Nanobody variants against a Nitzschia inconspicua fibronectin domain containing protein

The surface this nanobody covers is built from loops on a fibronectin domain containing protein of Nitzschia inconspicua. Several phenylalanines, a tryptophan and a methionine give it a hydrophobic character, with polar and charged residues set among them.

The target sequence is: MNVMSKNARTFKQDIGRWDVSNVEFIKGMFFYALEFNQNVGSWNVSNVRDMNEMFYGARQFNQDIGSWDVSNVETMYCMFHRVVEFNQGIGQWNISNVRDTNDMFGLAWAFNHSLRSWDISLVLDKRDMLPEDFPEIFHPLNL

The starting nanobody is: QVQLQESGGGLVQAGGSLRLSCAASGNIDIIFLMGWYRQAPGKEREFVAAIFSGGNTLYADSVKGRFTISRDNAKNTVYLQMNSLKPEDTAVYYCASNLGLYWGQGTQVTVSS

Predicted starting complex, target first:
Amino acid sequence: MNVMSKNARTFKQDIGRWDVSNVEFIKGMFFYALEFNQNVGSWNVSNVRDMNEMFYGARQFNQDIGSWDVSNVETMYCMFHRVVEFNQGIGQWNISNVRDTNDMFGLAWAFNHSLRSWDISLVLDKRDMLPEDFPEIFHPLNL
Amino acid sequence: QVQLQESGGGLVQAGGSLRLSCAASGNIDIIFLMGWYRQAPGKEREFVAAIFSGGNTLYADSVKGRFTISRDNAKNTVYLQMNSLKPEDTAVYYCASNLGLYWGQGTQVTVSS
Repeated sequence: MNVMSKNARTFKQDIGRWDVSNVEFIKGMFFYALEFNQNVGSWNVSNVRDMNEMFYGARQFNQDIGSWDVSNVETMYCMFHRVVEFNQGIGQWNISNVRDTNDMFGLAWAFNHSLRSWDISLVLDKRDMLPEDFPEIFHPLNL
Repeated sequence: QVQLQESGGGLVQAGGSLRLSCAASGNIDIIFLMGWYRQAPGKEREFVAAIFSGGNTLYADSVKGRFTISRDNAKNTVYLQMNSLKPEDTAVYYCASNLGLYWGQGTQVTVSS
């Protein structure tokens, strides 16, 4: 019953084939899934509006999700917080509907891909969005 | 903290039905996916069914058409209706939130031939 206990065995089913195409709210889905690292890059997330904390504390997650259509997502609060291994290119994501990126990459120590193409000019809350010491050449232009 | 309490397990003859319940309590605002897993003796725990907060459902191939997952938001409770039960469905059934962030203690389902 320990929130921090390893439950990686529960992810042995191939969840990459799950049909999530009608899901609008996926927040917290992998919250503290400490050993989760399955390829979900083929998921159709185009109807998702809320990705808050989706990978919060998913310490080992590092799969290519760069092809996800996130254009309908409205909030990404803490989406990769404490995802210490994540280092995949997501600079091509269309985040134009996102209003909250607060602490999105907090403690995401491995993340080292450019976000310069992200238009965050309409993001209402972006406090502490980026990892500590994230290279300035990778920052969104309007940060 | 989230607590999950299963009920409804028991002994049933092949072809019969059972309905499992999983009541969630505590900090339930962080639960966006509820599901059922099962573990037969000597086997790994395997996925059975899940339901998202928006109502979308997922099933393992082995139970499609026989099991139905549903929820009652007013009671913070998820149900697994298990029809056409087979001896192969014998297992401890566990309720879980968010792909195993929180687990119940399990309820035994035994299907006799």

Every structure here is computed, and every effect on binding is a judgement drawn from a predicted interface rather than a measurement. Numbering runs sequentially along each chain, without an antibody scheme.

In the starting model, CDR3 sets Leu99 among target Phe11, Trp18, Met29 and Phe30, and Leu101 against target Phe31 and Tyr32. Phe32 of CDR1 lies over target Lys27 and Gly28, while Phe52, Asn56 and Leu58 of CDR2 together cover target Trp18, Val23 and Met29. The framework joins in through Tyr37, Phe47 and Trp103. Each variant is made from, and compared with, the incumbent, meaning the best design so far.

N56F/N98Y is expected to be a weaker binder than the starting design. Asn56 of CDR2 rests on target Val23, and Asn98 of CDR3 only grazes target Gly28 and Met29. With both amides replaced by aromatic rings, the nanobody cannot be placed reliably. Crowding is a possible cause, at either position.

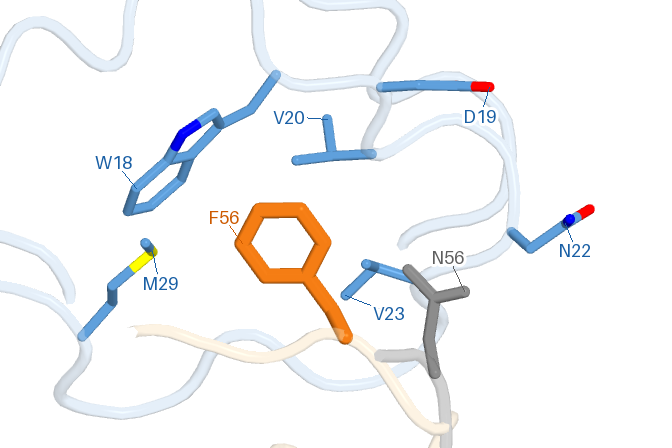
N56F beside target Trp18, Asn22, Val23 and Met29, with the old side chain gray, the new one orange and target residues blue. These views use one predicted model apiece and draw its polar contacts as dashes; the text counts only contacts that most of the models share.

With L99I/Y102I, predicted binding is about unchanged, and the starting design remains the incumbent. Ile99 meets the same target residues as the leucine, namely Phe11, Trp18, Met29 and Phe30, and framework Tyr37 picks up target Phe11. Position 102, further along CDR3, has no lasting contact as either residue. The hydrophobic cluster appears to accept either isomer at 99.

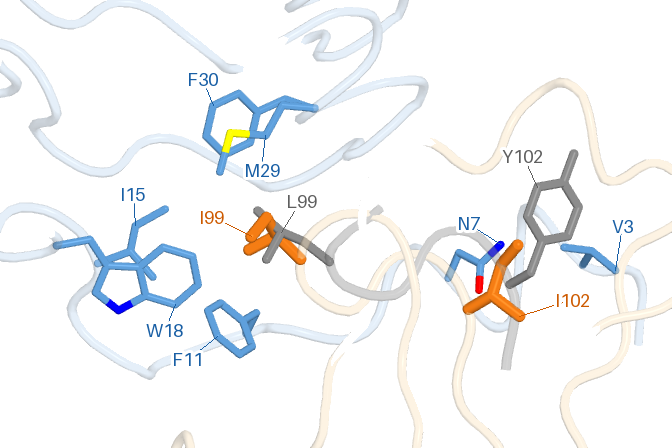
L99I/Y102I with target residues including Phe11, Trp18, Met29 and Phe30.

The variant L58F/L101E is expected to bind more weakly. In the incumbent, Leu58 lies against target Trp18 and Leu101 against target Phe31 and Tyr32; the variant has no dependable pose. A carboxylate is costly to strip of water and makes a poor partner for aromatic faces, so Glu101 is a reasonable suspect, though the larger ring at 58 may contribute.

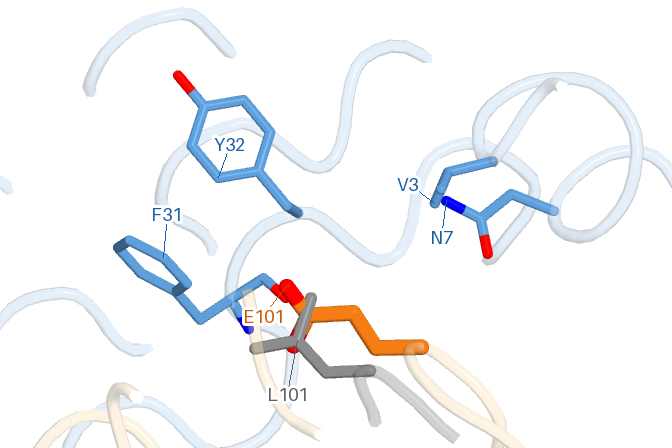
L101E with target Val3, Asn7, Phe31 and Tyr32.

For S53I/L101I, the expectation is a weaker binder. Ser53 of CDR2 just brushes target Phe25, and isoleucine adds hydrophobic bulk there. At 101 the volume is conserved, but the branch moves nearer the backbone, which could spoil the fit to target Phe31 and Tyr32. The variant's placement is too uncertain to separate these effects.

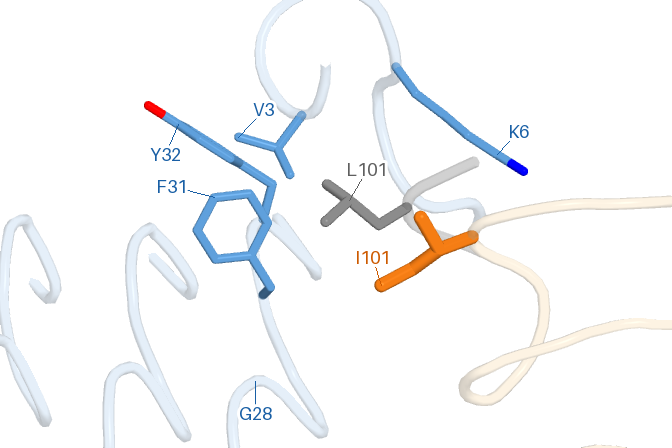
L101I with target Val3, Lys6, Gly28, Phe31 and Tyr32.

N56Y/L99A gives what is expected to be a weaker binder, and its contacts cannot be read with confidence. A methyl group at 99 can hardly span target Phe11, Trp18, Met29 and Phe30 as leucine does, so lost hydrophobic burial is a plausible explanation. The ring replacing Asn56 beside target Val23 may carry its own cost.

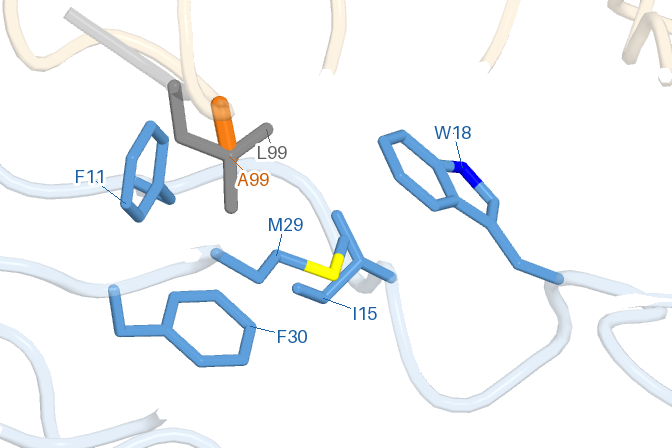
L99A with target Phe11, Ile15, Trp18, Met29 and Phe30.

The pair N56F/L101Y is predicted to weaken binding. It enlarges both the CDR2 residue on target Val23 and the CDR3 residue on target Phe31 and Tyr32, and no convincing arrangement of the complex emerges. An aromatic surface does not necessarily welcome more rings, which need room and a suitable angle to pack.

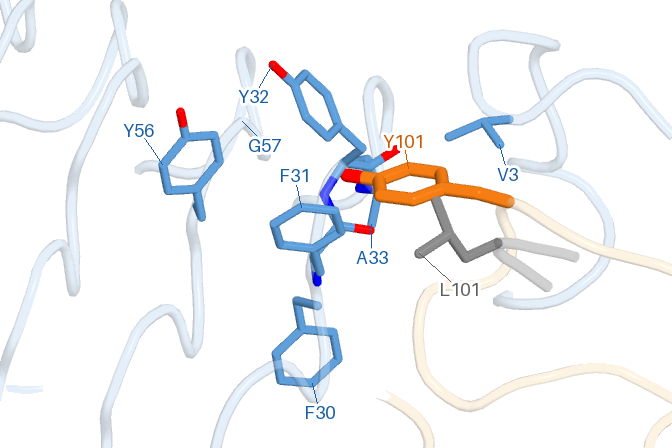
L101Y, with the variant laid onto the earlier design's pose, near target Phe30, Phe31, Tyr32 and Ala33.

Carrying N56S/G100R, the nanobody is expected to be a weaker binder. Serine shortens the side chain that reaches target Val23. Arginine puts a long, charged group on CDR3 where the backbone of Gly100 hydrogen-bonds to target Asn7. Either could disturb the fit, but without a trustworthy pose this remains inference.

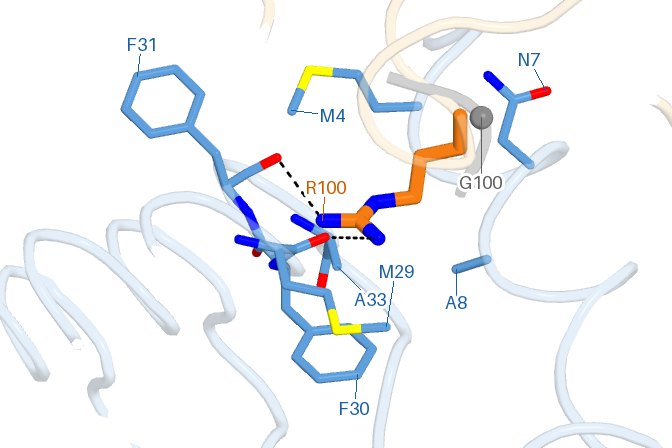
G100R with target residues including Met4, Asn7, Ala8 and Phe31.

L33I/S53G is expected to be a stronger binder and becomes the incumbent. In CDR1, Leu33 hardly reaches target Met29, whereas Ile33 packs against it, a good match of aliphatic side chain and nonpolar thioether. Gly53 gives up the serine's marginal contact with target Phe25. Elsewhere, binder Asn56 gains a hydrogen bond to the backbone of target Glu24, and binder Leu101 gains contact with target Asn7. Glycine may let CDR2 settle more closely, but neither mutation is tested alone.

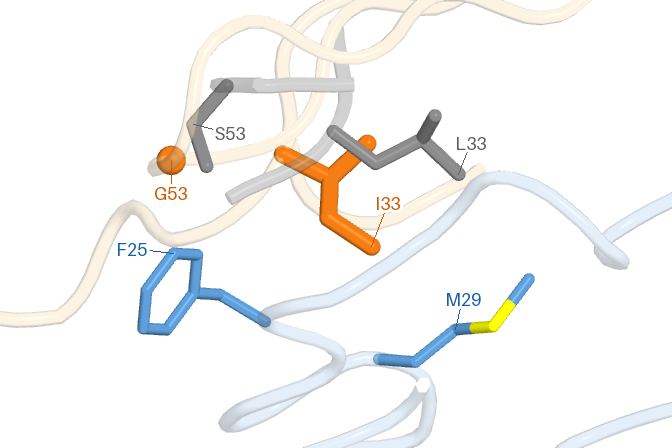
L33I/S53G with target Phe25 and Met29.

Against this incumbent, I30W/F52Q is expected to be a far weaker binder. Ile30 of CDR1 sits on target Phe31, and Phe52 bridges target Val23 and Met29. Glutamine probably covers that nonpolar pair poorly, while tryptophan may be too large at 30. The variant has no reliable pose in which to check either idea.

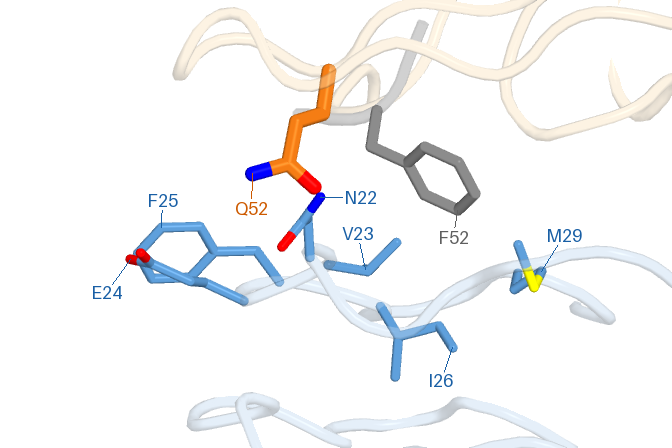
F52Q with target residues including Val23, Phe25, Ile26 and Met29.

From L99F/L101Y, a much weaker binder is expected. The incumbent's Leu99 contacts target Phe11, Trp18 and Met29, and its Leu101 contacts target Asn7 and Phe31. With both leucines turned into rings, the complex is poorly defined. CDR3 may be unable to seat this particular pair, which says little about either residue alone.

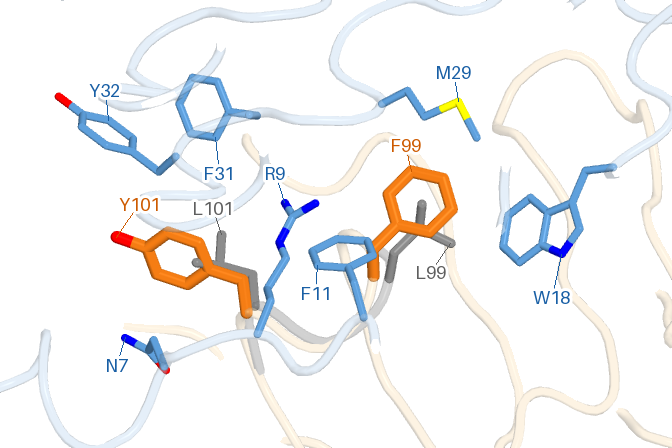
L99F/L101Y, with the variant laid onto the earlier design's pose, near target Asn7, Phe11, Trp18, Met29 and Phe31.

The variant I30Y/G100S is expected to be a weaker binder. It replaces the isoleucine on target Phe31 with a ring and adds a small polar side chain at Gly100, which in this incumbent only skims target Asn7, Ala8 and Arg9. Its own placement is uncertain, and the contacts do not reveal which change matters.

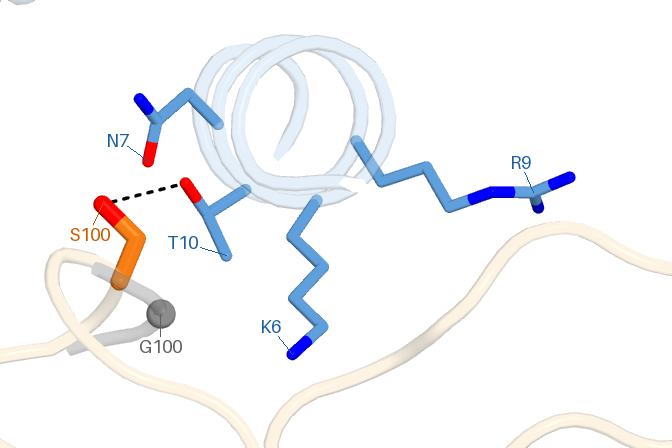
G100S with target Lys6, Asn7, Arg9 and Thr10.

With I30L/N56Q, the nanobody is expected to be a stronger binder, and both mutations are carried forward. Asn56 touches target Asn22 and Val23 and hydrogen-bonds to the backbone of target Asn22 and Glu24. Gln56, one methylene longer, lies along all three residues but lacks those bonds. Leu30 has no steady contact where the isoleucine meets target Phe31, and binder Leu101 loses its packing against target Asn7. The glutamine's reach may help, but with these losses the contacts do not fully explain the gain.

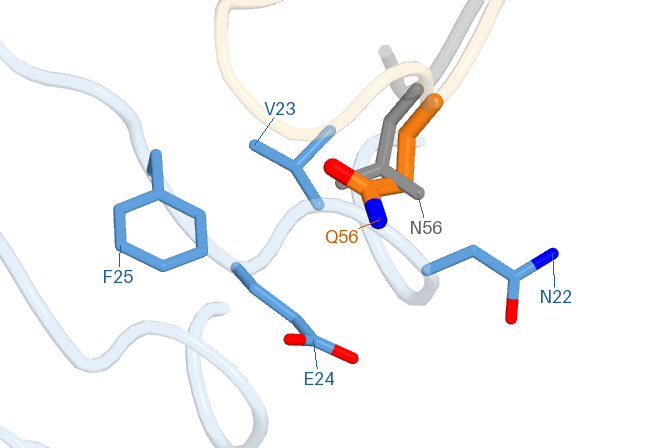
N56Q with target Asn22, Val23, Glu24 and Phe25.

F32Y/G100D is expected to bind more weakly than the new incumbent. Tyr32 stays on target Lys27 and Gly28 and adds a hydrogen bond to target Glu53, but loses the phenylalanine's contact with target Phe31. Gly100 lightly touches target Lys6, Asn7 and Thr10, whereas Asp100 presses against target Phe11. A charge against that ring, together with the lost aromatic contact, may cost more than the new bond returns.

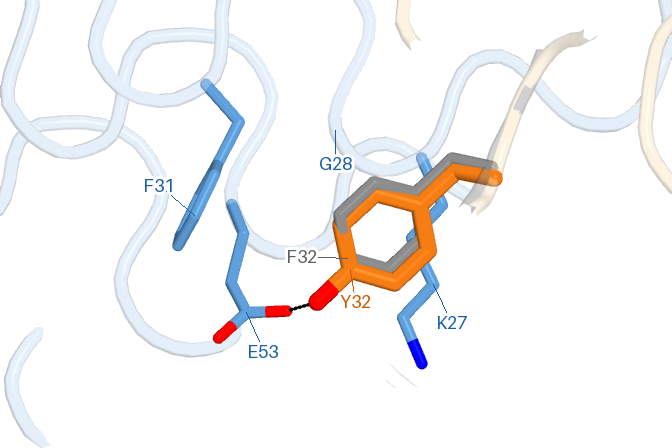
F32Y with target Lys27, Gly28, Phe31 and Glu53.

For G53L/L101V, the prediction is a far weaker binder. Gly53 is only just in touch with target Phe25, and Leu53 finds no stable partner. The incumbent's Leu101 packs against target Val3 and Phe31, with a backbone hydrogen bond to target Asn7; the shorter Val101 exchanges all of this for contact with target Met4. That loss is a likely contributor, although leucine at 53 could also strain CDR2.

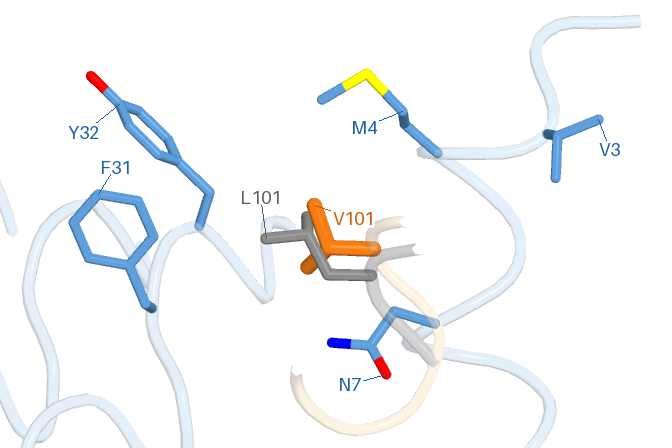
L101V with target Val3, Met4, Asn7, Phe31 and Tyr32.

L99Y/G100L is expected to be a far stronger binder, and it takes over as the incumbent with a shifted pose. Before the change, Leu99 meets target Phe11, Trp18 and Met29, and its backbone hydrogen-bonds to target Thr10. Tyr99 instead lies among target Phe11, Ile15, Phe30 and Phe36, hydrogen-bonds to target Gln38, and pairs backbone to backbone with target Met29. Tyrosine suits such a site, offering a ring to the hydrophobic lining and a hydroxyl to a polar partner.

Leu100 trades the glycine's glancing contacts for packing against target Phe11, which framework Tyr37 and Phe47 now also reach, while binder Phe52 adds target Ile26. The gain plausibly comes from seating the tyrosine and enclosing target Phe11 together, so the credit belongs to the pair. The earlier phenylalanine at 99 lacks the hydroxyl and has different neighbours at 100 and 101, any of which could account for the contrast.

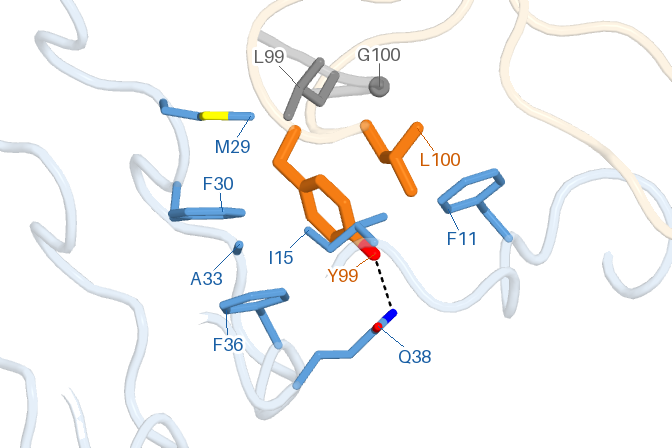
L99Y/G100L with target Phe11, Ile15, Met29, Phe30, Phe36 and Gln38.

The best design overall is therefore I30L/L33I/S53G/N56Q/L99Y/G100L, which has a confidently predicted interface and is expected to be a far stronger binder than the start. Its sequence is: QVQLQESGGGLVQAGGSLRLSCAASGNIDLIFIMGWYRQAPGKEREFVAAIFGGGQTLYADSVKGRFTISRDNAKNTVYLQMNSLKPEDTAVYYCASNYLLYWGQGTQVTVSS

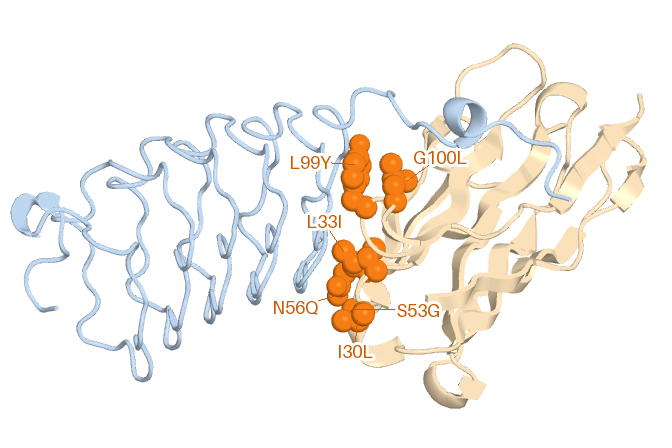
The whole final complex, with the target pale blue, the binder pale orange and the side chains that differ from the start as orange spheres.

What the predictions favor on this target is close hydrophobic coverage centred on CDR3. They favor tyrosine at 99, within the target's aromatic cluster and bonded to its Gln38, together with leucine at 100, which joins framework Tyr37, Arg45 and Phe47 around target Phe11. Leucine is preferred at 101, on target Phe31 and Tyr32; every variant replacing it is predicted to be weaker, though each carries a second mutation.

Around that centre, the favored design keeps nonpolar side chains in CDR1, with Leu30 and Phe32 on target Phe31 in the final pose and Ile33 on target Met29. In CDR2 it has Phe52 across target Val23, Ile26 and Met29, glycine at 53, a long amide at 56 along target Asn22 to Glu24, and Leu58 on target Trp18.

Because the mutations come in pairs, the cautions are provisional. The predictions disfavor variants with aromatic rings at binder positions 30 or 56, bulky aliphatic groups at 53, glutamine at 52, alanine at 99, or polar and charged side chains at 100 and 101. They also suggest that an added hydrogen bond is most useful when good nonpolar packing comes with it.